Target, the PB1 domain of pea (Pisum sativum) auxin-induced protein IAA4: GIFVKVSMDGAPYLRKIDLRVYGGYSELLKALETMFKLTIGEYSEREGYKGSEYAPTYEDKDGDWMLVGDVPWDMFVTSCKRLRIMKG

Starting binder, a nanobody (VHH): EVQLVESGGGLVQPGGSLTLSCAASGFTISDYIMAWYRQAPGKKRELVAGVTRRGKAKYMDSVKGRFTISRDNAKNSVYLQMNSLRAEDTAVYYCAASLPGSPGYAYWGQGTLVTVSS

The target site combined acidic residues (Glu45, Asp60, Asp62, Asp64, Asp70) with aromatic and nonpolar ones (Tyr25, Leu29, Tyr43, Met66, Val71, Pro72, Met75). The starting binder set CDR1 Ile33 against target residues Asp70 to Pro72, CDR2 Arg54 and Lys58 against the aspartates, and CDR3 beside target Tyr43 and Gly69. Numbering is sequential along each chain and follows no antibody scheme. All structures and binding effects described here were predicted by computation rather than measured.

The first step combined P100A, G101W and Y105L in CDR3 and left predicted binding about the same. Trp101 reached target Tyr25, Leu29, Glu42, Tyr43 and Tyr49, but the glycine's backbone hydrogen bond to target Gly69 disappeared, as did the contact between binder position 105 and target Pro72. Gains and losses may have cancelled, and the starting design remained the current lead.

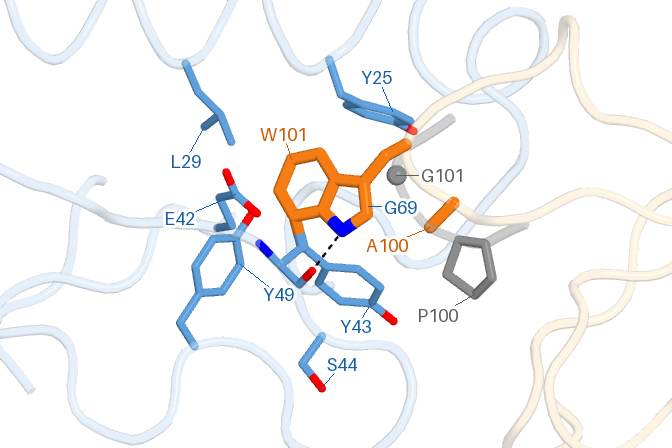
G101W and P100A near target Tyr25, Leu29 and Tyr43, with old side chains gray, new ones orange and target residues blue. Only one of the repeated predictions is pictured each time, with dashes for its possible hydrogen bonds; the description keeps to bonds found in a majority of the models.

Y105F alone was predicted to be tolerated and was not kept. Phenylalanine rested on target Pro72 as tyrosine had, suggesting that the hydroxyl contributed little.

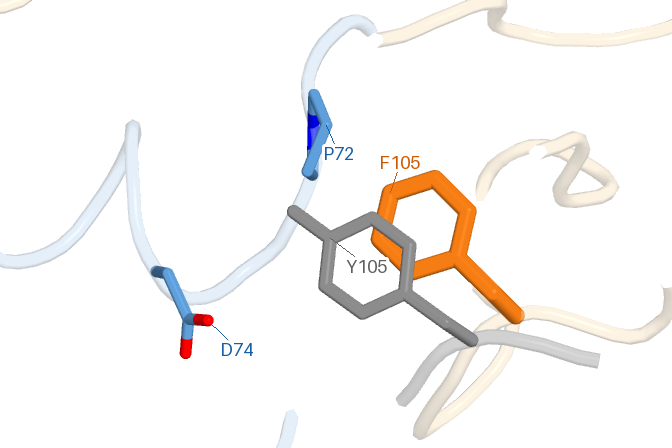
Y105F beside target Pro72 and Asp74.

P100R made no appreciable difference to predicted binding and was set aside. Arg100 lay along target Tyr43, Ser44 and Glu45 and hydrogen-bonded to the Tyr43 backbone. Possibly offsetting this, binder Gly101 lost its bond to target Gly69, and binder Ile33 its contact with target Asp70.

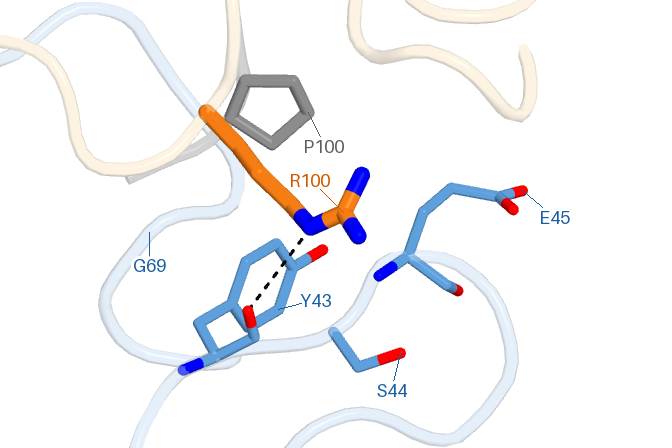
P100R with target Tyr43, Ser44 and Glu45.

In CDR2, K56L was predicted to be neutral, so the lysine stayed. Leucine leaned on target Met66 just as lysine had, a contact that either hydrocarbon chain could apparently supply.

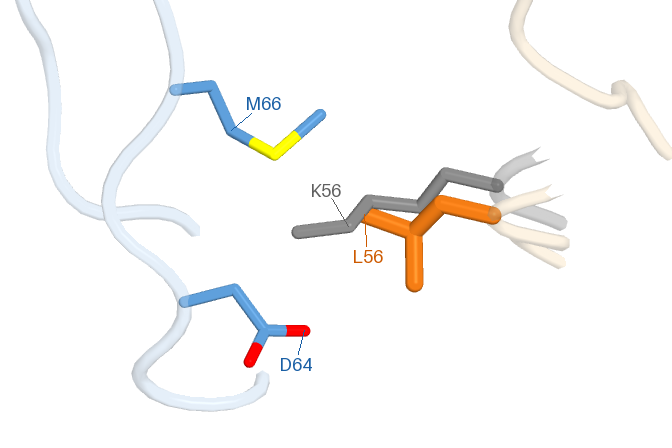
K56L next to target Asp64 and Met66.

With P100T, predicted binding was slightly stronger, and this variant became the current lead. Proline had sat against target Tyr43 and Glu45, whereas threonine only grazed target Tyr25 and Gly69. These contacts did not explain the small gain.

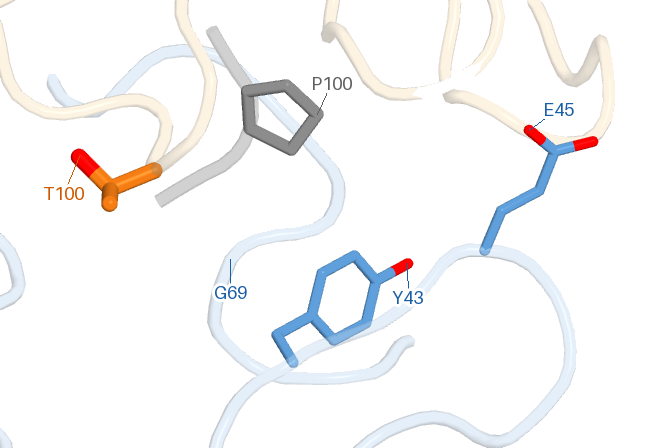
P100T near target Tyr43, Glu45 and Gly69.

The CDR1 mutation I33N was predicted to be severely damaging and was rejected. Isoleucine had covered target Asp70, Val71 and Pro72, but with asparagine the binder could not be placed reliably. Its new contacts, and the cause of the loss, were therefore uncertain.

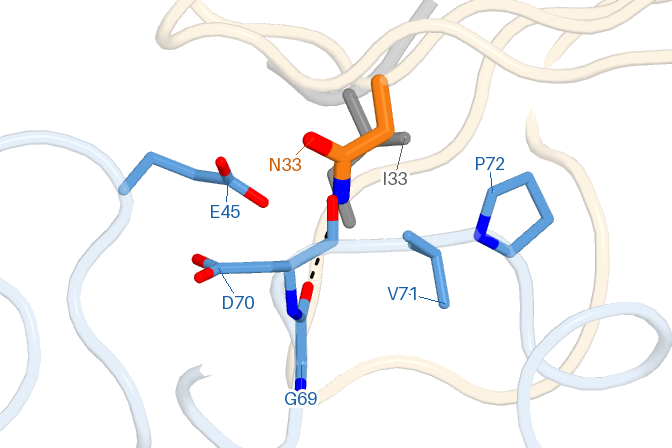
I33N with target Asp70, Val71 and Pro72.

At the same position, I33D was predicted to be tolerated, though it was not adopted. Aspartate retained only the contact with target Pro72, and the binder shifted: its Arg53 gained salt bridges to target Glu45 and Asp70, while its Lys58 lost those to Asp62 and Asp64. This rearrangement may have compensated, and polarity alone could not account for the asparagine result.

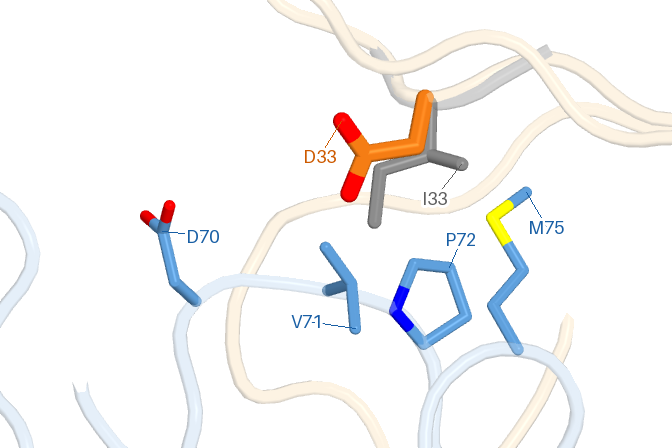
I33D near target Val71, Pro72 and Met75, with the old binder overlaid on the new pose.

G101W, now made alone in the current lead, weakened predicted binding and was not retained. In this lead, Gly101 formed a backbone hydrogen bond with target Trp73. The tryptophan variant gave no trustworthy binding geometry, so the loss could not be traced to particular contacts.

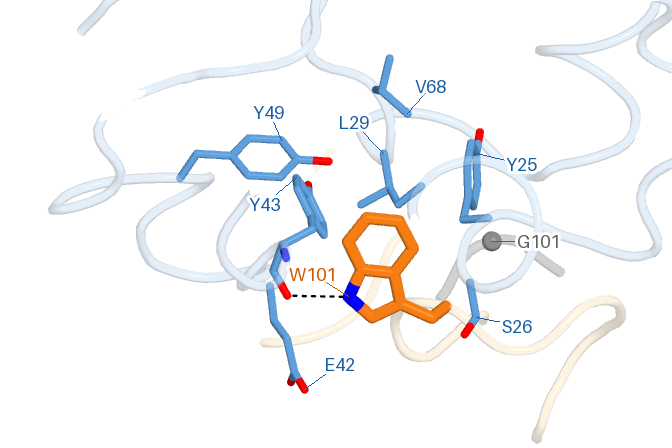
G101W near target Tyr25, Leu29 and Tyr43, with the old binder overlaid on the new pose.

S30R had essentially no predicted effect and was dropped. Neither serine nor arginine engaged the target persistently, so positive charge at this CDR1 position seemed to offer little despite the acidic site.

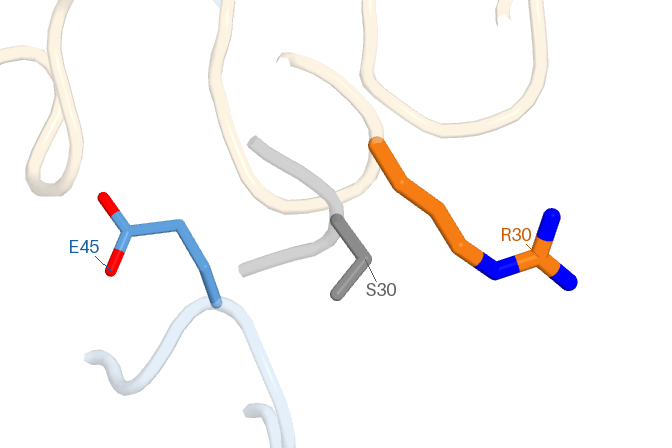
S30R and target Glu45.

The next step combined I33F, G101W and S102D and was predicted to stabilize the complex greatly, so all three entered the current lead. Phe33 gave up the isoleucine's contact with target Asp70 and covered the nonpolar Val71, Pro72 and Met75. Trp101 exchanged the glycine's backbone bond for packing against target Tyr25, Leu29, Tyr43 and Gly69 and a hydrogen bond to Ser26. Asp102 had no lasting partner, where serine had brushed target Tyr25. Binder Thr100 also gained a hydrogen bond to the target Gly69 backbone.

Burying aromatic rings on nonpolar surfaces was a plausible source of the gain, but no single mutation could be credited. Since G101W alone had been unfavorable, its effect appeared to depend on the accompanying changes.

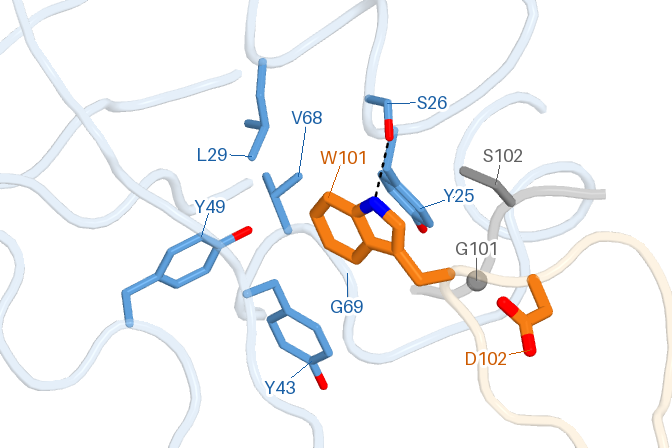
G101W and S102D with target Tyr25, Ser26, Leu29 and Tyr43.

Predicted binding was much weaker after T100Y, and threonine was retained. Thr100 had bonded to the target Gly69 backbone while fitting against Asp70, Val71 and Pro72. Tyrosine lay instead among target Tyr25, Tyr43, Glu45, Val68 and Gly69, and binder Trp101 lost its Ser26 bond and Gly69 contact. The bulky ring probably disturbed a close fit that its own new hydrogen bonds could not replace.

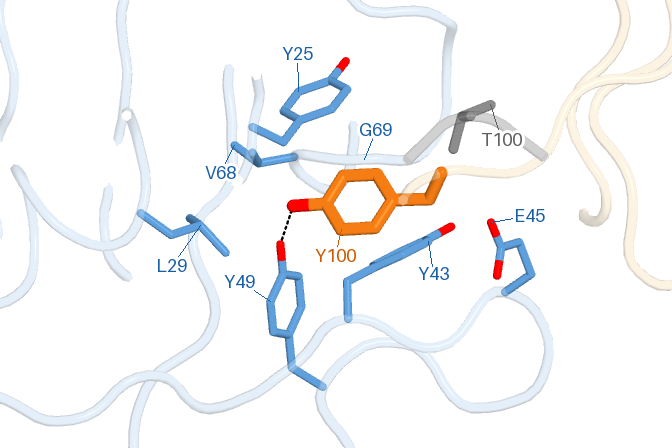
T100Y among target Tyr25, Tyr43, Glu45 and Tyr49.

R53K in CDR2 was predicted to be slightly advantageous and was carried forward. Arginine had simply rested against target Glu45; lysine kept that contact and added a salt bridge to it and a hydrogen bond to target Tyr43. Binder Arg54 also gained a bond to the target Arg46 backbone. With charge unchanged, the benefit likely came from better placement of the charged group.

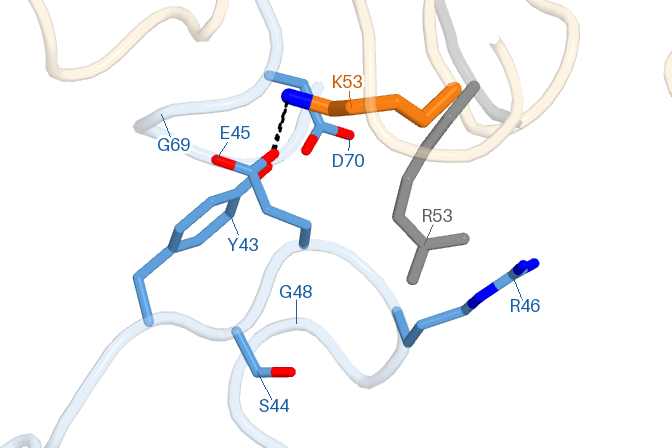
R53K beside target Tyr43, Glu45 and Arg46.

D31L left predicted binding much as it was and did not displace the current lead. Aspartate had touched target Glu45 and formed a salt bridge with Arg46, whereas leucine lay against both. Losing the salt bridge may have been balanced by removing a negative charge from beside Glu45.

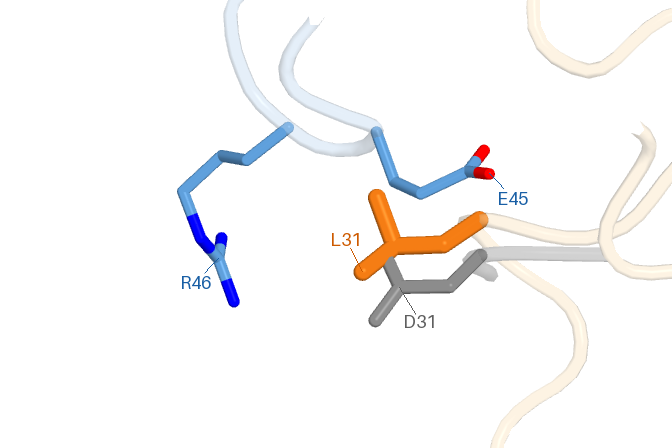
D31L with target Glu45 and Arg46.

R54N was also predicted to be tolerated and was not taken up. Arginine had formed a salt bridge with target Asp70, contacted Leu67 and bonded to the backbone of Glu45 and Arg46, while asparagine scarcely reached Asp70. New bonds from binder Lys53 and Trp101 to target Glu45 may have made up the difference.

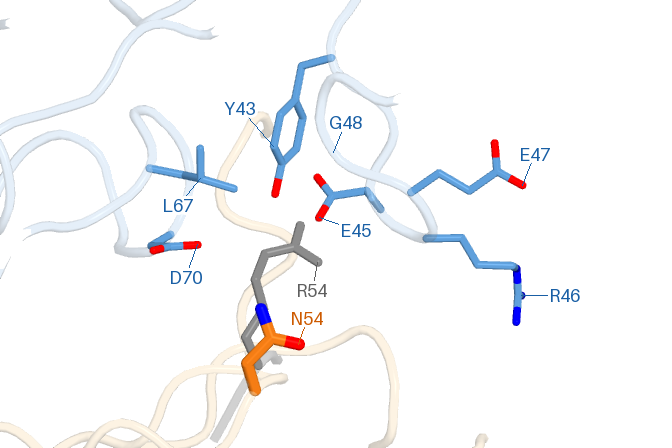
R54N near target Glu45, Arg46, Leu67 and Asp70.

The predicted stability of the complex hardly changed with W101Y, and tryptophan stayed. Tyrosine preserved the packing against target Tyr25, Leu29 and Tyr43, lost Gly69 and bonded through its backbone to Glu45. Either aromatic side chain seemed able to cover this patch.

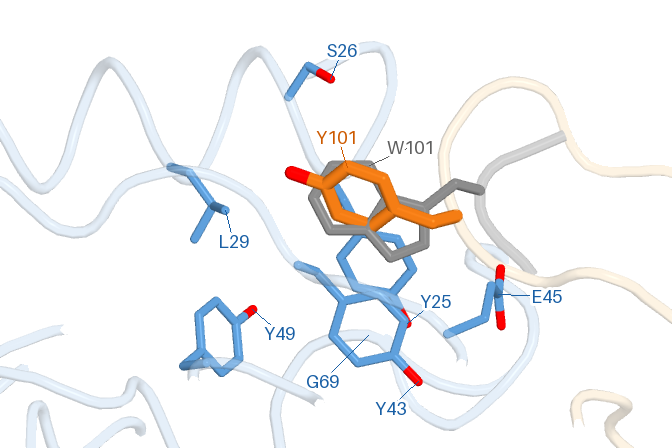
W101Y against target Tyr25, Leu29 and Tyr43.

T100P, a return to the starting residue, was predicted to destabilize the complex slightly and was discarded. Proline still met target Asp70 and Val71 but lacked the Pro72 contact and the hydrogen bond to Gly69. Having neither a hydroxyl nor a backbone NH, it could not donate that bond, which may explain the small cost.

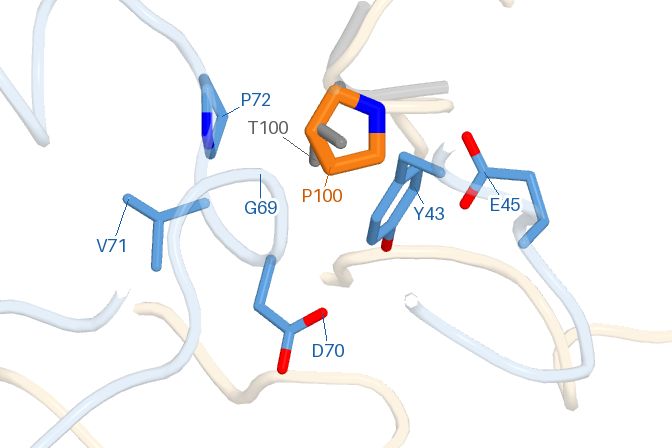
T100P beside target Gly69, Asp70, Val71 and Pro72.

K58Q made predicted binding far weaker and was rejected. Lysine had formed salt bridges with target Asp60, Asp62 and Asp64 while lying against Met66 and Met75. Neutral glutamine managed only a hydrogen bond to Asp60 and contact with Met75. Binder Lys56 picked up salt bridges to Asp60 and Asp62 without rescuing the variant, suggesting that the acidic cluster was best served by a charge at position 58.

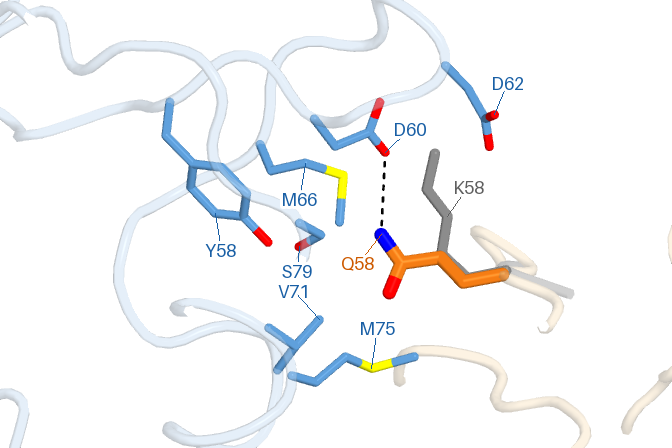
K58Q with target Asp60, Asp62, Met66 and Met75.

K56Y was predicted to be highly damaging, leaving the current lead unchanged. Tyrosine still contacted target Asp64 and Met66, but a hydrogen bond replaced the salt bridge to Asp64. Salt bridges from binder Asp31 to target Arg46 and from binder Lys53 to target Glu45 also vanished. Leucine had been tolerated in the starting design, where Lys56 made no salt bridge, so the penalty may have reflected ring bulk, a greater role for the charge in this lead, or both.

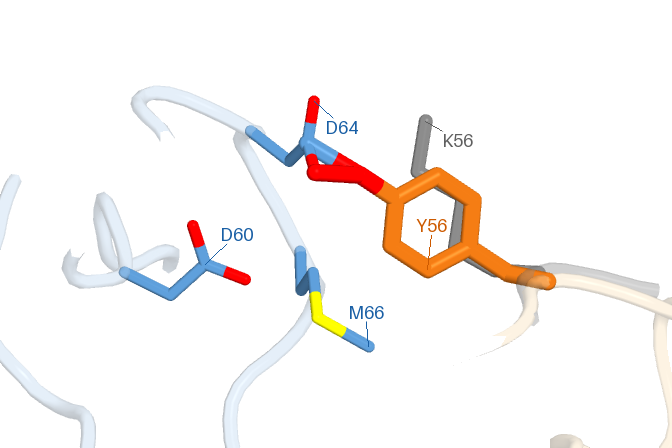
K56Y near target Asp60, Asp64 and Met66.

The best design overall carried I33F, R53K, P100T, G101W and S102D. Its interface was modelled with confidence, and its predicted binding was far stronger than that of the starting nanobody.

Final sequence: EVQLVESGGGLVQPGGSLTLSCAASGFTISDYFMAWYRQAPGKKRELVAGVTKRGKAKYMDSVKGRFTISRDNAKNSVYLQMNSLRAEDTAVYYCAASLTWDPGYAYWGQGTLVTVSS

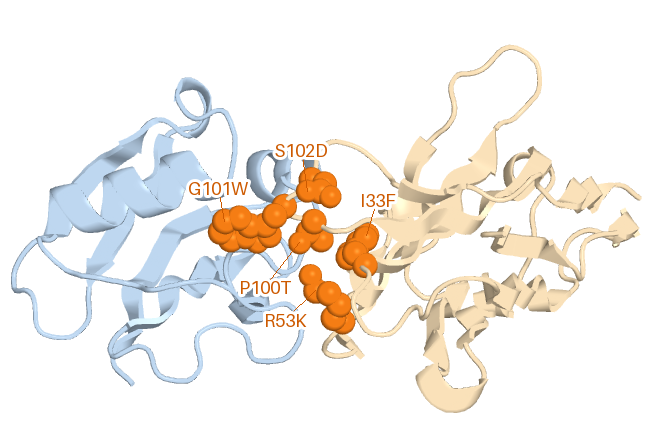
The final complex, with the target pale blue, the binder pale orange and side chains that differ from the start as orange spheres.

Taken together, the predictions favored a binder that met this target's acidic residues with well-placed positive charges from CDR2. The clearest case was Lys58, facing target Asp60, Asp62 and Asp64. Lys56 supported it beside target Asp64 and Met66, and lysine was slightly preferred to arginine at binder position 53, next to target Glu45.

For the nonpolar surfaces, the predictions favored Phe33 over target Val71, Pro72 and Met75, together with tryptophan or tyrosine at binder position 101 against target Tyr25, Leu29 and Tyr43. That benefit was seen only in a combination that included Asp102. Between these patches, binder position 100 was best filled by threonine, a small residue able to bond to the target Gly69 backbone. Binder positions 30, 31, 54 and 105 accepted the substitutions tried without gain. The changes to avoid, by these predictions, were removing the charge at 58, placing a bulky tyrosine at 56 or 100, introducing asparagine at 33, and adding Trp101 on its own.